# Editing an antibody Fv against glycine cleavage system H protein

Our target was the bacterial glycine cleavage system H protein: MSEVPQNRNYLSSHEWAMPEDDHIVVGITEFAASELGELVYIELPEIGSEVHFDQQFGEIESVKAVSALNSPINGTVVEINSALVESQEAISETPYDDGWMMKIKPAEDSGMDNLLSPQDYESQLSE

We started from this Fv, numbered sequentially along each chain: VH: QVQLVQSGAEVKKPGASVKVSCKAFGYTLTGYSIHWVRQAPGQGLEWVGWIQPSRGKTNYAQKFQGRVTMTRDTSISTAYMELSRLRSDDTAVYYCARAEIFGTRLDIWGQGTMVTVSS VL: DIQMTQSPSSVSASVGDRVTIACRASESIGNDLNWYQQRPGKAPQLLIYAASNLQSGVPSRFSGSGSGTDFTLTINSLQPEDFATYYCQQILNIPLTFGGGTKLEIK

In silico complex, binder last:
Amino acid sequence: MSEVPQNRNYLSSHEWAMPEDDHIVVGITEFAASELGELVYIELPEIGSEVHFDQQFGEIESVKAVSALNSPINGTVVEINSALVESQEAISETPYDDGWMMKIKPAEDSGMDNLLSPQDYESQLSE
Amino acid sequence: QVQLVQSGAEVKKPGASVKVSCKAFGYTLTGYSIHWVRQAPGQGLEWVGWIQPSRGKTNYAQKFQGRVTMTRDTSISTAYMELSRLRSDDTAVYYCARAEIFGTRLDIWGQGTMVTVSS
Amino acid sequence: DIQMTQSPSSVSASVGDRVTIACRASESIGNDLNWYQQRPGKAPQLLIYAASNLQSGVPSRFSGSGSGTDFTLTINSLQPEDFATYYCQQILNIPLTFGGGTKLEIK
Repeated sequence: MSEVPQNRNYLSSHEWAMPEDDHIVVGITEFAASELGELVYIELPEIGSEVHFDQQFGEIESVKAVSALNSPINGTVVEINSALVESQEAISETPYDDGWMMKIKPAEDSGMDNLLSPQDYESQLSE
Repeated sequence: QVQLVQSGAEVKKPGASVKVSCKAFGYTLTGYSIHWVRQAPGQGLEWVGWIQPSRGKTNYAQKFQGRVTMTRDTSISTAYMELSRLRSDDTAVYYCARAEIFGTRLDIWGQGTMVTVSS
Repeated sequence: DIQMTQSPSSVSASVGDRVTIACRASESIGNDLNWYQQRPGKAPQLLIYAASNLQSGVPSRFSGSGSGTDFTLTINSLQPEDFATYYCQQILNIPLTFGGGTKLEIK
């Protein structure tokens, strides 16, 4: 496994949140993608919908597992990676780049301060 | 405390159906897949299938396809497994187990439900 | 379906012994293998995931190794509570098949 990116913060459930201008970009880690294996389906929220800290925003399915996707922050969905609906390969191959899932305009109380640092998230993986 | 609590033992005749319940406590049912695993007396573990409770998506081992139905009622945090056209070799303890997030690690198991099929 | 073969089917050992249990897959499964412990009359409990990672709360005397088709569970310095049946499970593809089990008995 590659070292986790240092430019974002993490939920213990393996979603990441990366600031980008006035938005937050959300995806899942390389670890999460490797645990799922071969992906076959993803459900992403509609643009304009609200997401809530540590609450389900979508769902991801592999040949062997189905799991909830939990939002790392409170906010409003302003963009989704619609390419992922047709092909999920980017989540497995480049989870921190082309594998991004949604972009959020954060709420005033976004919950960003409650996320794990890269160091704390890395510590969780080695347990 | 995270736990799964299953319904009580059942005795059935060949040809009947059984429906086993699995109630989740201490976590949100819809966030995790529920697997069903059975164990005949003195035998090993056998995977039956899984359900993801959010939309009720299921996947069954081919051996059980056409006889097993997995469902859920999210309003009472309960998953179900129904097995029809029972035969004596369906006699087993039936377990439900939660898969950990993103994986297929069965980290929380119910206590098991004994289903006995006899004439 | 991927077949999982465990050996031995049973083993007798004493407290303090080191025990090794083998699991073989009918085709390569990478490291997609879990190990479970089942004490008599109880539900199974997860011990090892991804072939070698200890589940939280599992004593360090348990270890897993291997990849591809050949896997090993090792228990160092057996304790009385370790006398149980151990199962491997492949998690590469459905059906998520278990091995036949290895019963560890007190000598």

All structures and binding effects here were model predictions, and experiments might show otherwise.

## Step 1: VH R55H/R105K and VL I94F

We began with VH R55H/R105K and VL I94F, and predicted affinity fell sharply. In the starting design, our baseline, VH R55 in CDR-H2 formed salt bridges with target E43 and E59, and both packed against and hydrogen-bonded to target Y41. VH R105 in CDR-H3 paired with target E35, while VL I94 in CDR-L3 grazed target V63 and K64.

The variant could not be placed reliably. Lost charge pairing was a plausible cause, but no single edit could be blamed.

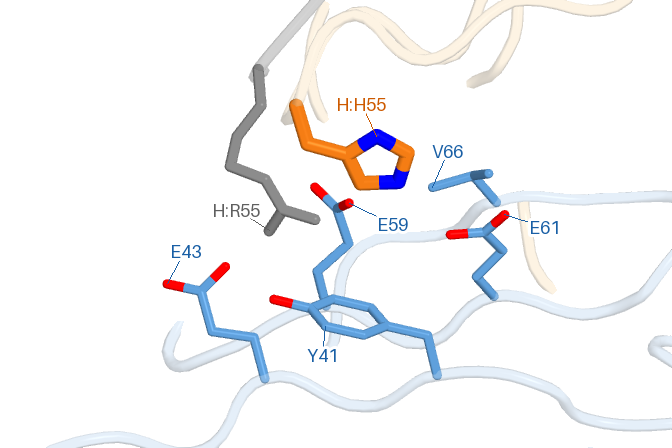
VH R55H overlaid on the earlier pose near target Y41, E43 and E59, with the old side chain gray, the new one orange and target residues blue. Each close-up shows one of several predicted models, with close polar atoms joined by dashes; the text counts only contacts that most of the models share.

## Step 2: VH W50E/I101A

VH W50E/I101A underperformed the baseline in silico. VH W50 in CDR-H2 had rested against target V66, and VH I101 in CDR-H3 against target S13. No dependable pose emerged for the variant. Both edits removed nonpolar bulk, and glutamate added negative charge facing an acidic target, so either might have contributed.

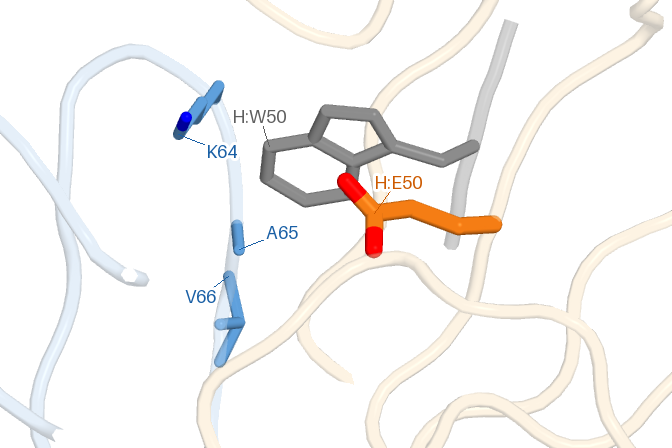
VH W50E beside target K64, A65 and V66.

## Step 3: VH G103N/T104M

The CDR-H3 pair VH G103N/T104M was predicted to be severely damaging. VH G103 had only brushed target E35 and A65, while VH T104 lay against target K64. The variant's binding geometry was uncertain, so we can only infer that larger side chains crowded the interface or reshaped the loop.

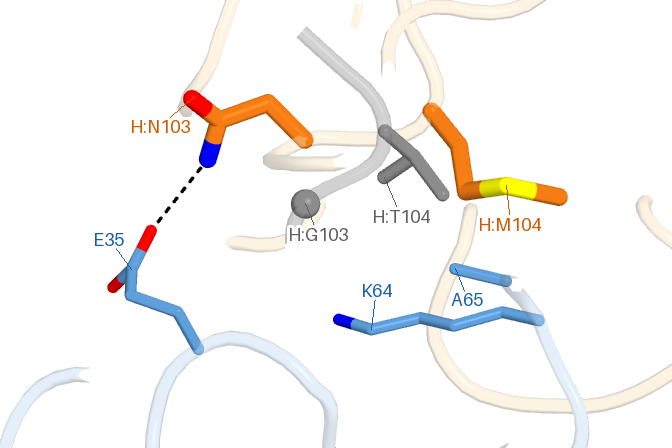
VH G103N/T104M with target E35, K64 and A65.

## Step 4: VL L96R

With VL L96R alone, predicted affinity fell steeply. This CDR-L3 leucine had no consistent target contact, and the variant had no trustworthy pose, so contacts did not explain the loss. This position often lies where VH meets VL, and a long, charged side chain may have disturbed that packing.

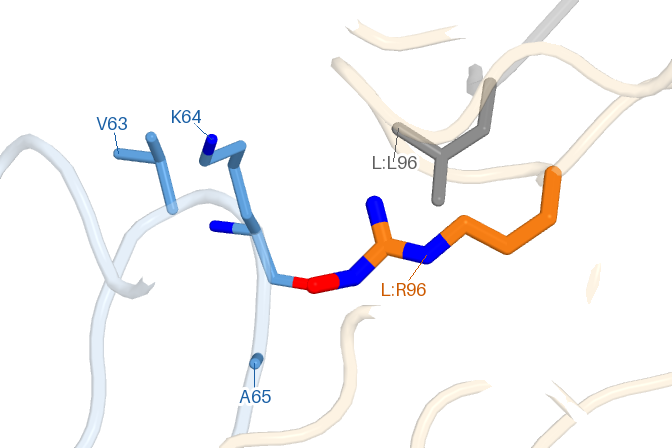
VL L96R near target V63, K64 and A65.

## Step 5: VH G31K

Next came VH G31K in CDR-H1, and predicted affinity rose greatly. The glycine had scarcely reached target S67 and A68, whereas lysine formed a salt bridge with D54 in a target loop. Elsewhere, VL I94 settled against target K64. The hydrogen bond from VH S54 to target E59 disappeared, as did packing of VH R55 on target Y41 and VH F102 on target I28.

Reaching another carboxylate apparently outweighed those losses, and this variant became the baseline.

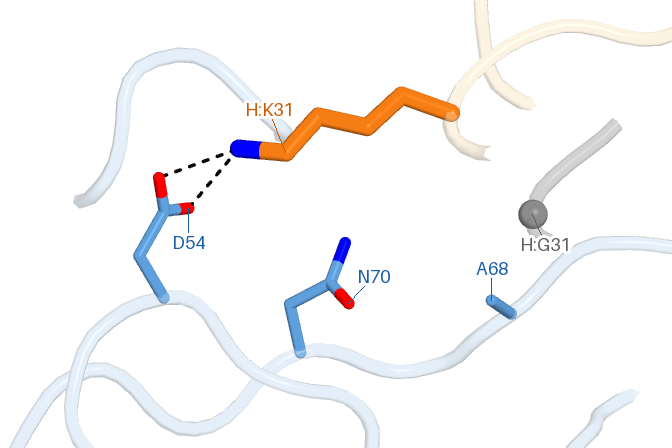
VH G31K with target D54, A68 and N70.

## Step 6: VH R105N and VL I94T

Together, VH R105N and VL I94T outperformed the baseline in silico. VH N105 replaced the salt bridge to target E35, a helix residue, with a hydrogen bond. VL T94 kept the packing against target K64. Notice that VH E100 also came close to target E35, a normally unfavorable meeting of like charges.

These contacts did not readily explain the gain, and neither edit could claim it alone. Both were carried forward.

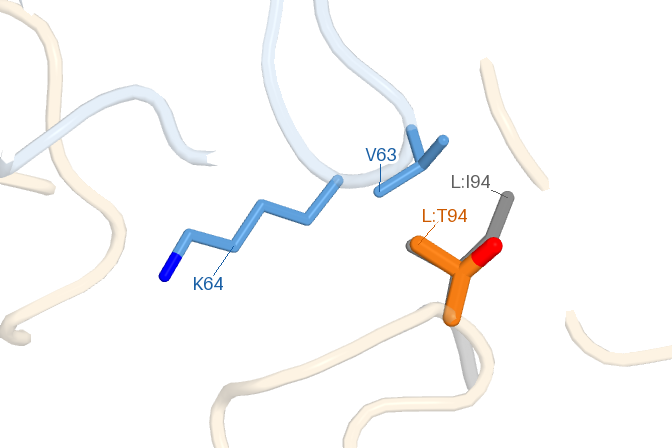
VL I94T beside target V63 and K64.

## Step 7: VH G103R

VH G103R was predicted to be highly damaging. Where glycine had made only glancing contact, arginine packed against target F31 and E35. However, VH W50 lost its packing on target K64, and VH K57 its packing on target E59. Even separating VH E100 from target E35 did not compensate.

As in step 3, the loop may have needed glycine's small size or backbone freedom. The baseline kept it.

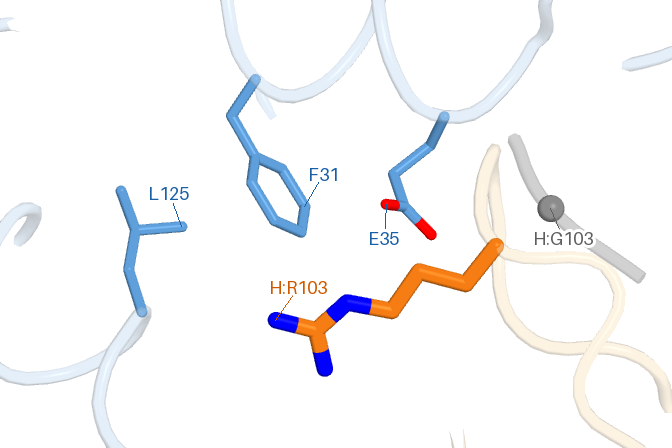
VH G103R with target F31, E35 and L125.

## Step 8: VH R55H

On its own, VH R55H made predicted affinity fall sharply. Histidine still packed against target E59 and formed a hydrogen bond to it, but the salt bridges to target E43 and E59 were gone. A new hydrogen bond from VH Q52 to the target V66 backbone did not rescue it.

Shorter and mostly neutral, histidine was probably a poor partner for these strand glutamates. Arginine stayed.

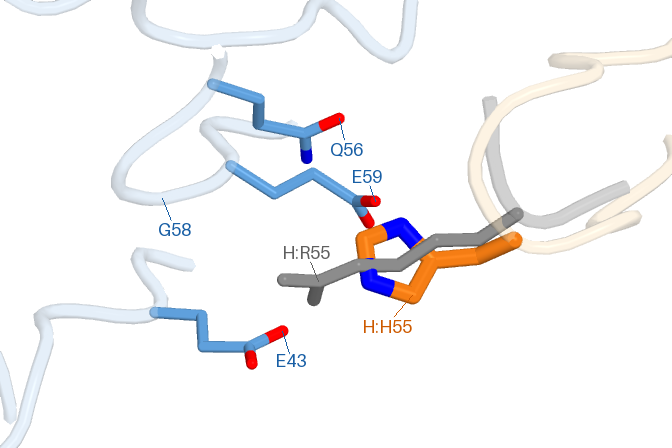
VH R55H near target E43, Q56, G58 and E59.

## Step 9: VH D107G and VL D32E/N93I

Combining VH D107G with VL D32E/N93I was predicted to be advantageous. VH position 107 in CDR-H3 had no stable target contact before or after. VL E32 in CDR-L1 preserved the salt bridge to target K64, and VL I93 in CDR-L3 lay against target V63, as asparagine had. VL T94 gained a hydrogen bond to that valine's backbone, and VH E100 no longer sat close to target E35.

A more hydrophobic partner for valine might have helped, as might less negative charge, but neither was tested separately. All three edits entered the baseline.

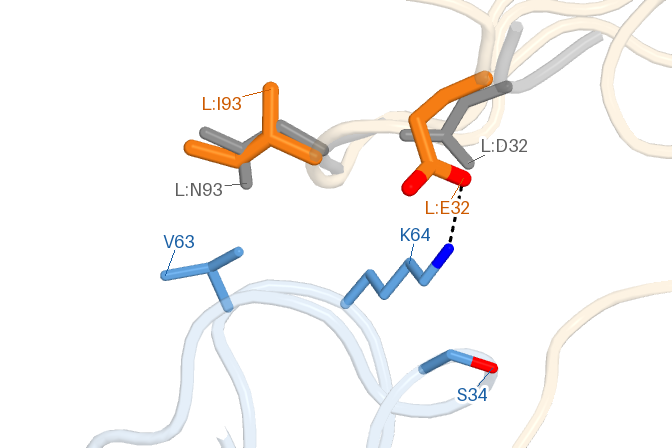
VL D32E/N93I with target S34, V63 and K64.

## Step 10: VH K31S/R55H

VH K31S/R55H underperformed in silico by a wide margin. VH S31 lost the link to target D54, and VH H55 gave up target E43 and E59 to rest against target V66. The hydrogen bond to that valine's backbone passed from VH S33 to VH Q52, and VH K57 stopped packing on target E59.

Removing both positive charges likely explained the loss, consistent with steps 5 and 8. Neither edit was kept.

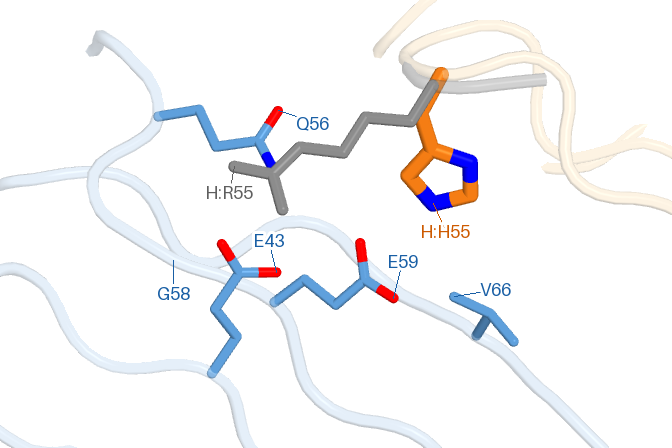
VH R55H with target E43, E59 and V66.

## Step 11: VH S33R

VH S33R in CDR-H1 left predicted affinity about unchanged. Arginine retained the hydrogen bond to the target V66 backbone and added packing on target A65, while the VH I101 backbone gained a hydrogen bond to target S67. In exchange, VH K57 lost its salt bridge to target E61, and VH F102 its backbone hydrogen bond with target L36. Gains and losses seemed to cancel, and serine stayed.

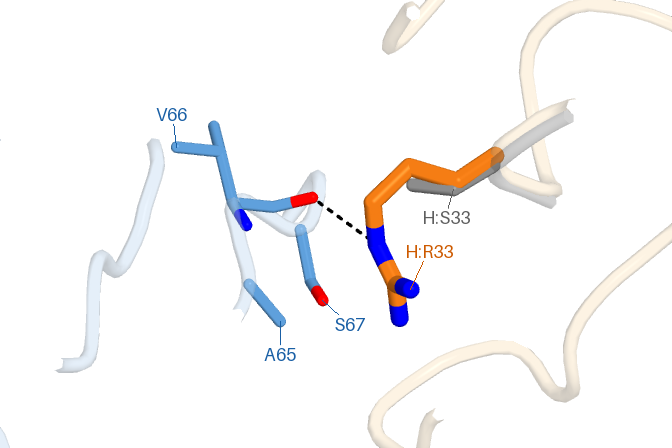
VH S33R beside target A65, V66 and S67.

## Step 12: VH K31R/R55K and VL E32W

With VH K31R/R55K and VL E32W, predicted affinity fell. VH R31 kept the salt bridge to target D54 and added a hydrogen bond to its backbone. VH K55 still paired with target E43 and E59 but no longer packed on the latter. VL W32 traded the salt bridge with target K64 for packing against target G37 and K64.

The missing charge pair was one suspect and the lost arginine packing another, but this step could not separate them. The baseline stood.

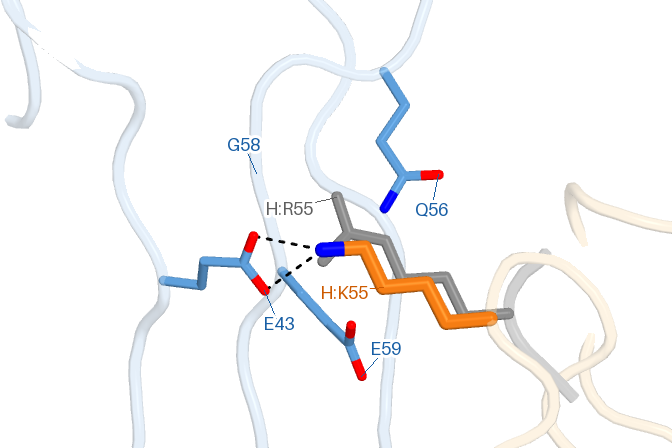
VH R55K near target E43, Q56, G58 and E59.

## Step 13: VL I91T

VL I91T in CDR-L3 was predicted to be tolerated, with no clear gain. Both residues hydrogen-bonded to target K64 through their own backbone, which probably explained why the swap mattered little. The baseline retained isoleucine.

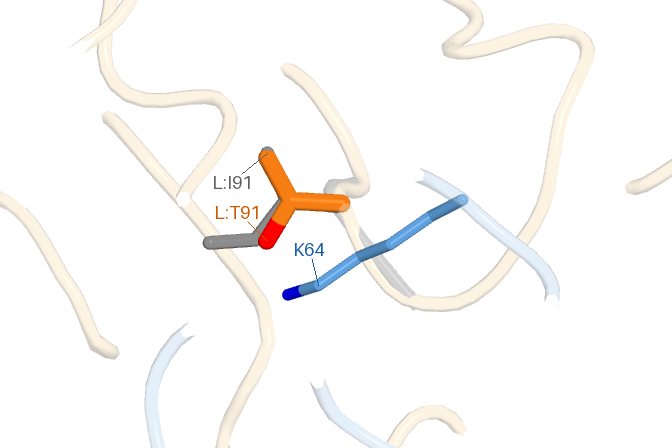
VL I91T beside target K64.

## Step 14: VL T94V

VL T94V roughly matched the baseline in silico. Like threonine, valine packed against target K64, and it hydrogen-bonded to the target V63 backbone using its own backbone. The two side chains are similar in shape, and the hydroxyl appeared dispensable. The edit was not adopted.

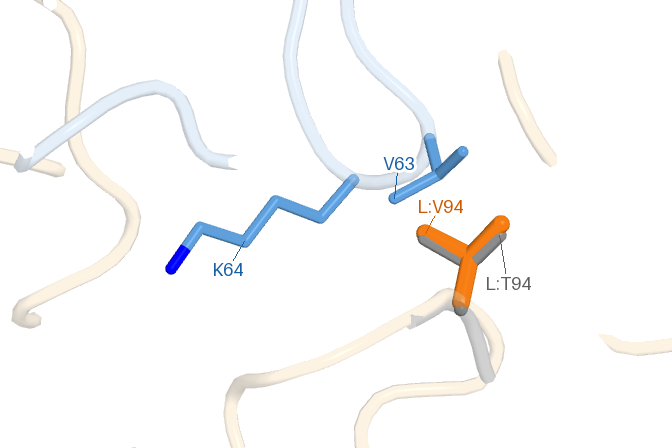
VL T94V with target V63 and K64.

## VH G31K/R105N/D107G and VL D32E/N93I/I94T

The best design was the baseline from step 9, which also carried the edits from steps 5 and 6. It far outperformed the start in silico, and its interface was predicted with confidence.

Its sequence was: VH: QVQLVQSGAEVKKPGASVKVSCKAFGYTLTKYSIHWVRQAPGQGLEWVGWIQPSRGKTNYAQKFQGRVTMTRDTSISTAYMELSRLRSDDTAVYYCARAEIFGTNLGIWGQGTMVTVSS VL: DIQMTQSPSSVSASVGDRVTIACRASESIGNELNWYQQRPGKAPQLLIYAASNLQSGVPSRFSGSGSGTDFTLTINSLQPEDFATYYCQQILITPLTFGGGTKLEIK

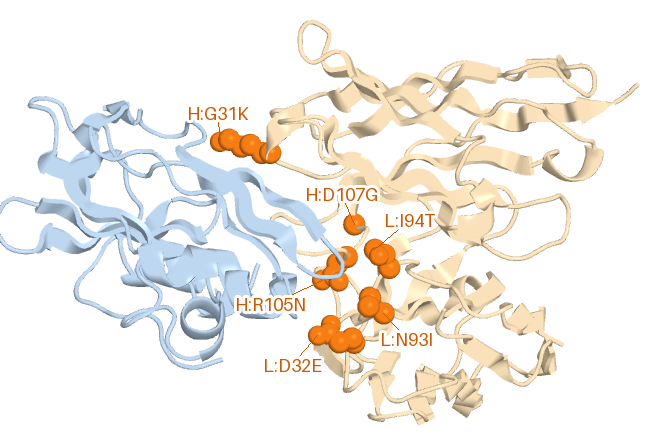
The whole final complex, with the target pale blue, the binder pale orange and side chains that differ from the start as orange spheres.

So what did this target want? The predictions favored long, positive side chains facing its acidic residues: VH K31 at target D54, VH R55 at target E43 and E59, and VH K57 at target E59 and E61.

They also placed aromatic side chains on its nonpolar surfaces. VH F102, never edited, nestled among target H14, I28, A32, L36, I60, S67 and L69, while VH W50 covered target K64 through V66. Along the target's V63 and K64 loop, the favored design offered an acid at VL 32, a hydrophobic residue at VL 93, a backbone hydrogen bond from VL 91, and threonine at VL 94, where valine did about as well. Neutral VH N105 sufficed opposite target E35.

Positive charge was not favored everywhere. The predictions argued most clearly against arginine at VH 103 or VL 96, and against histidine in place of VH R55.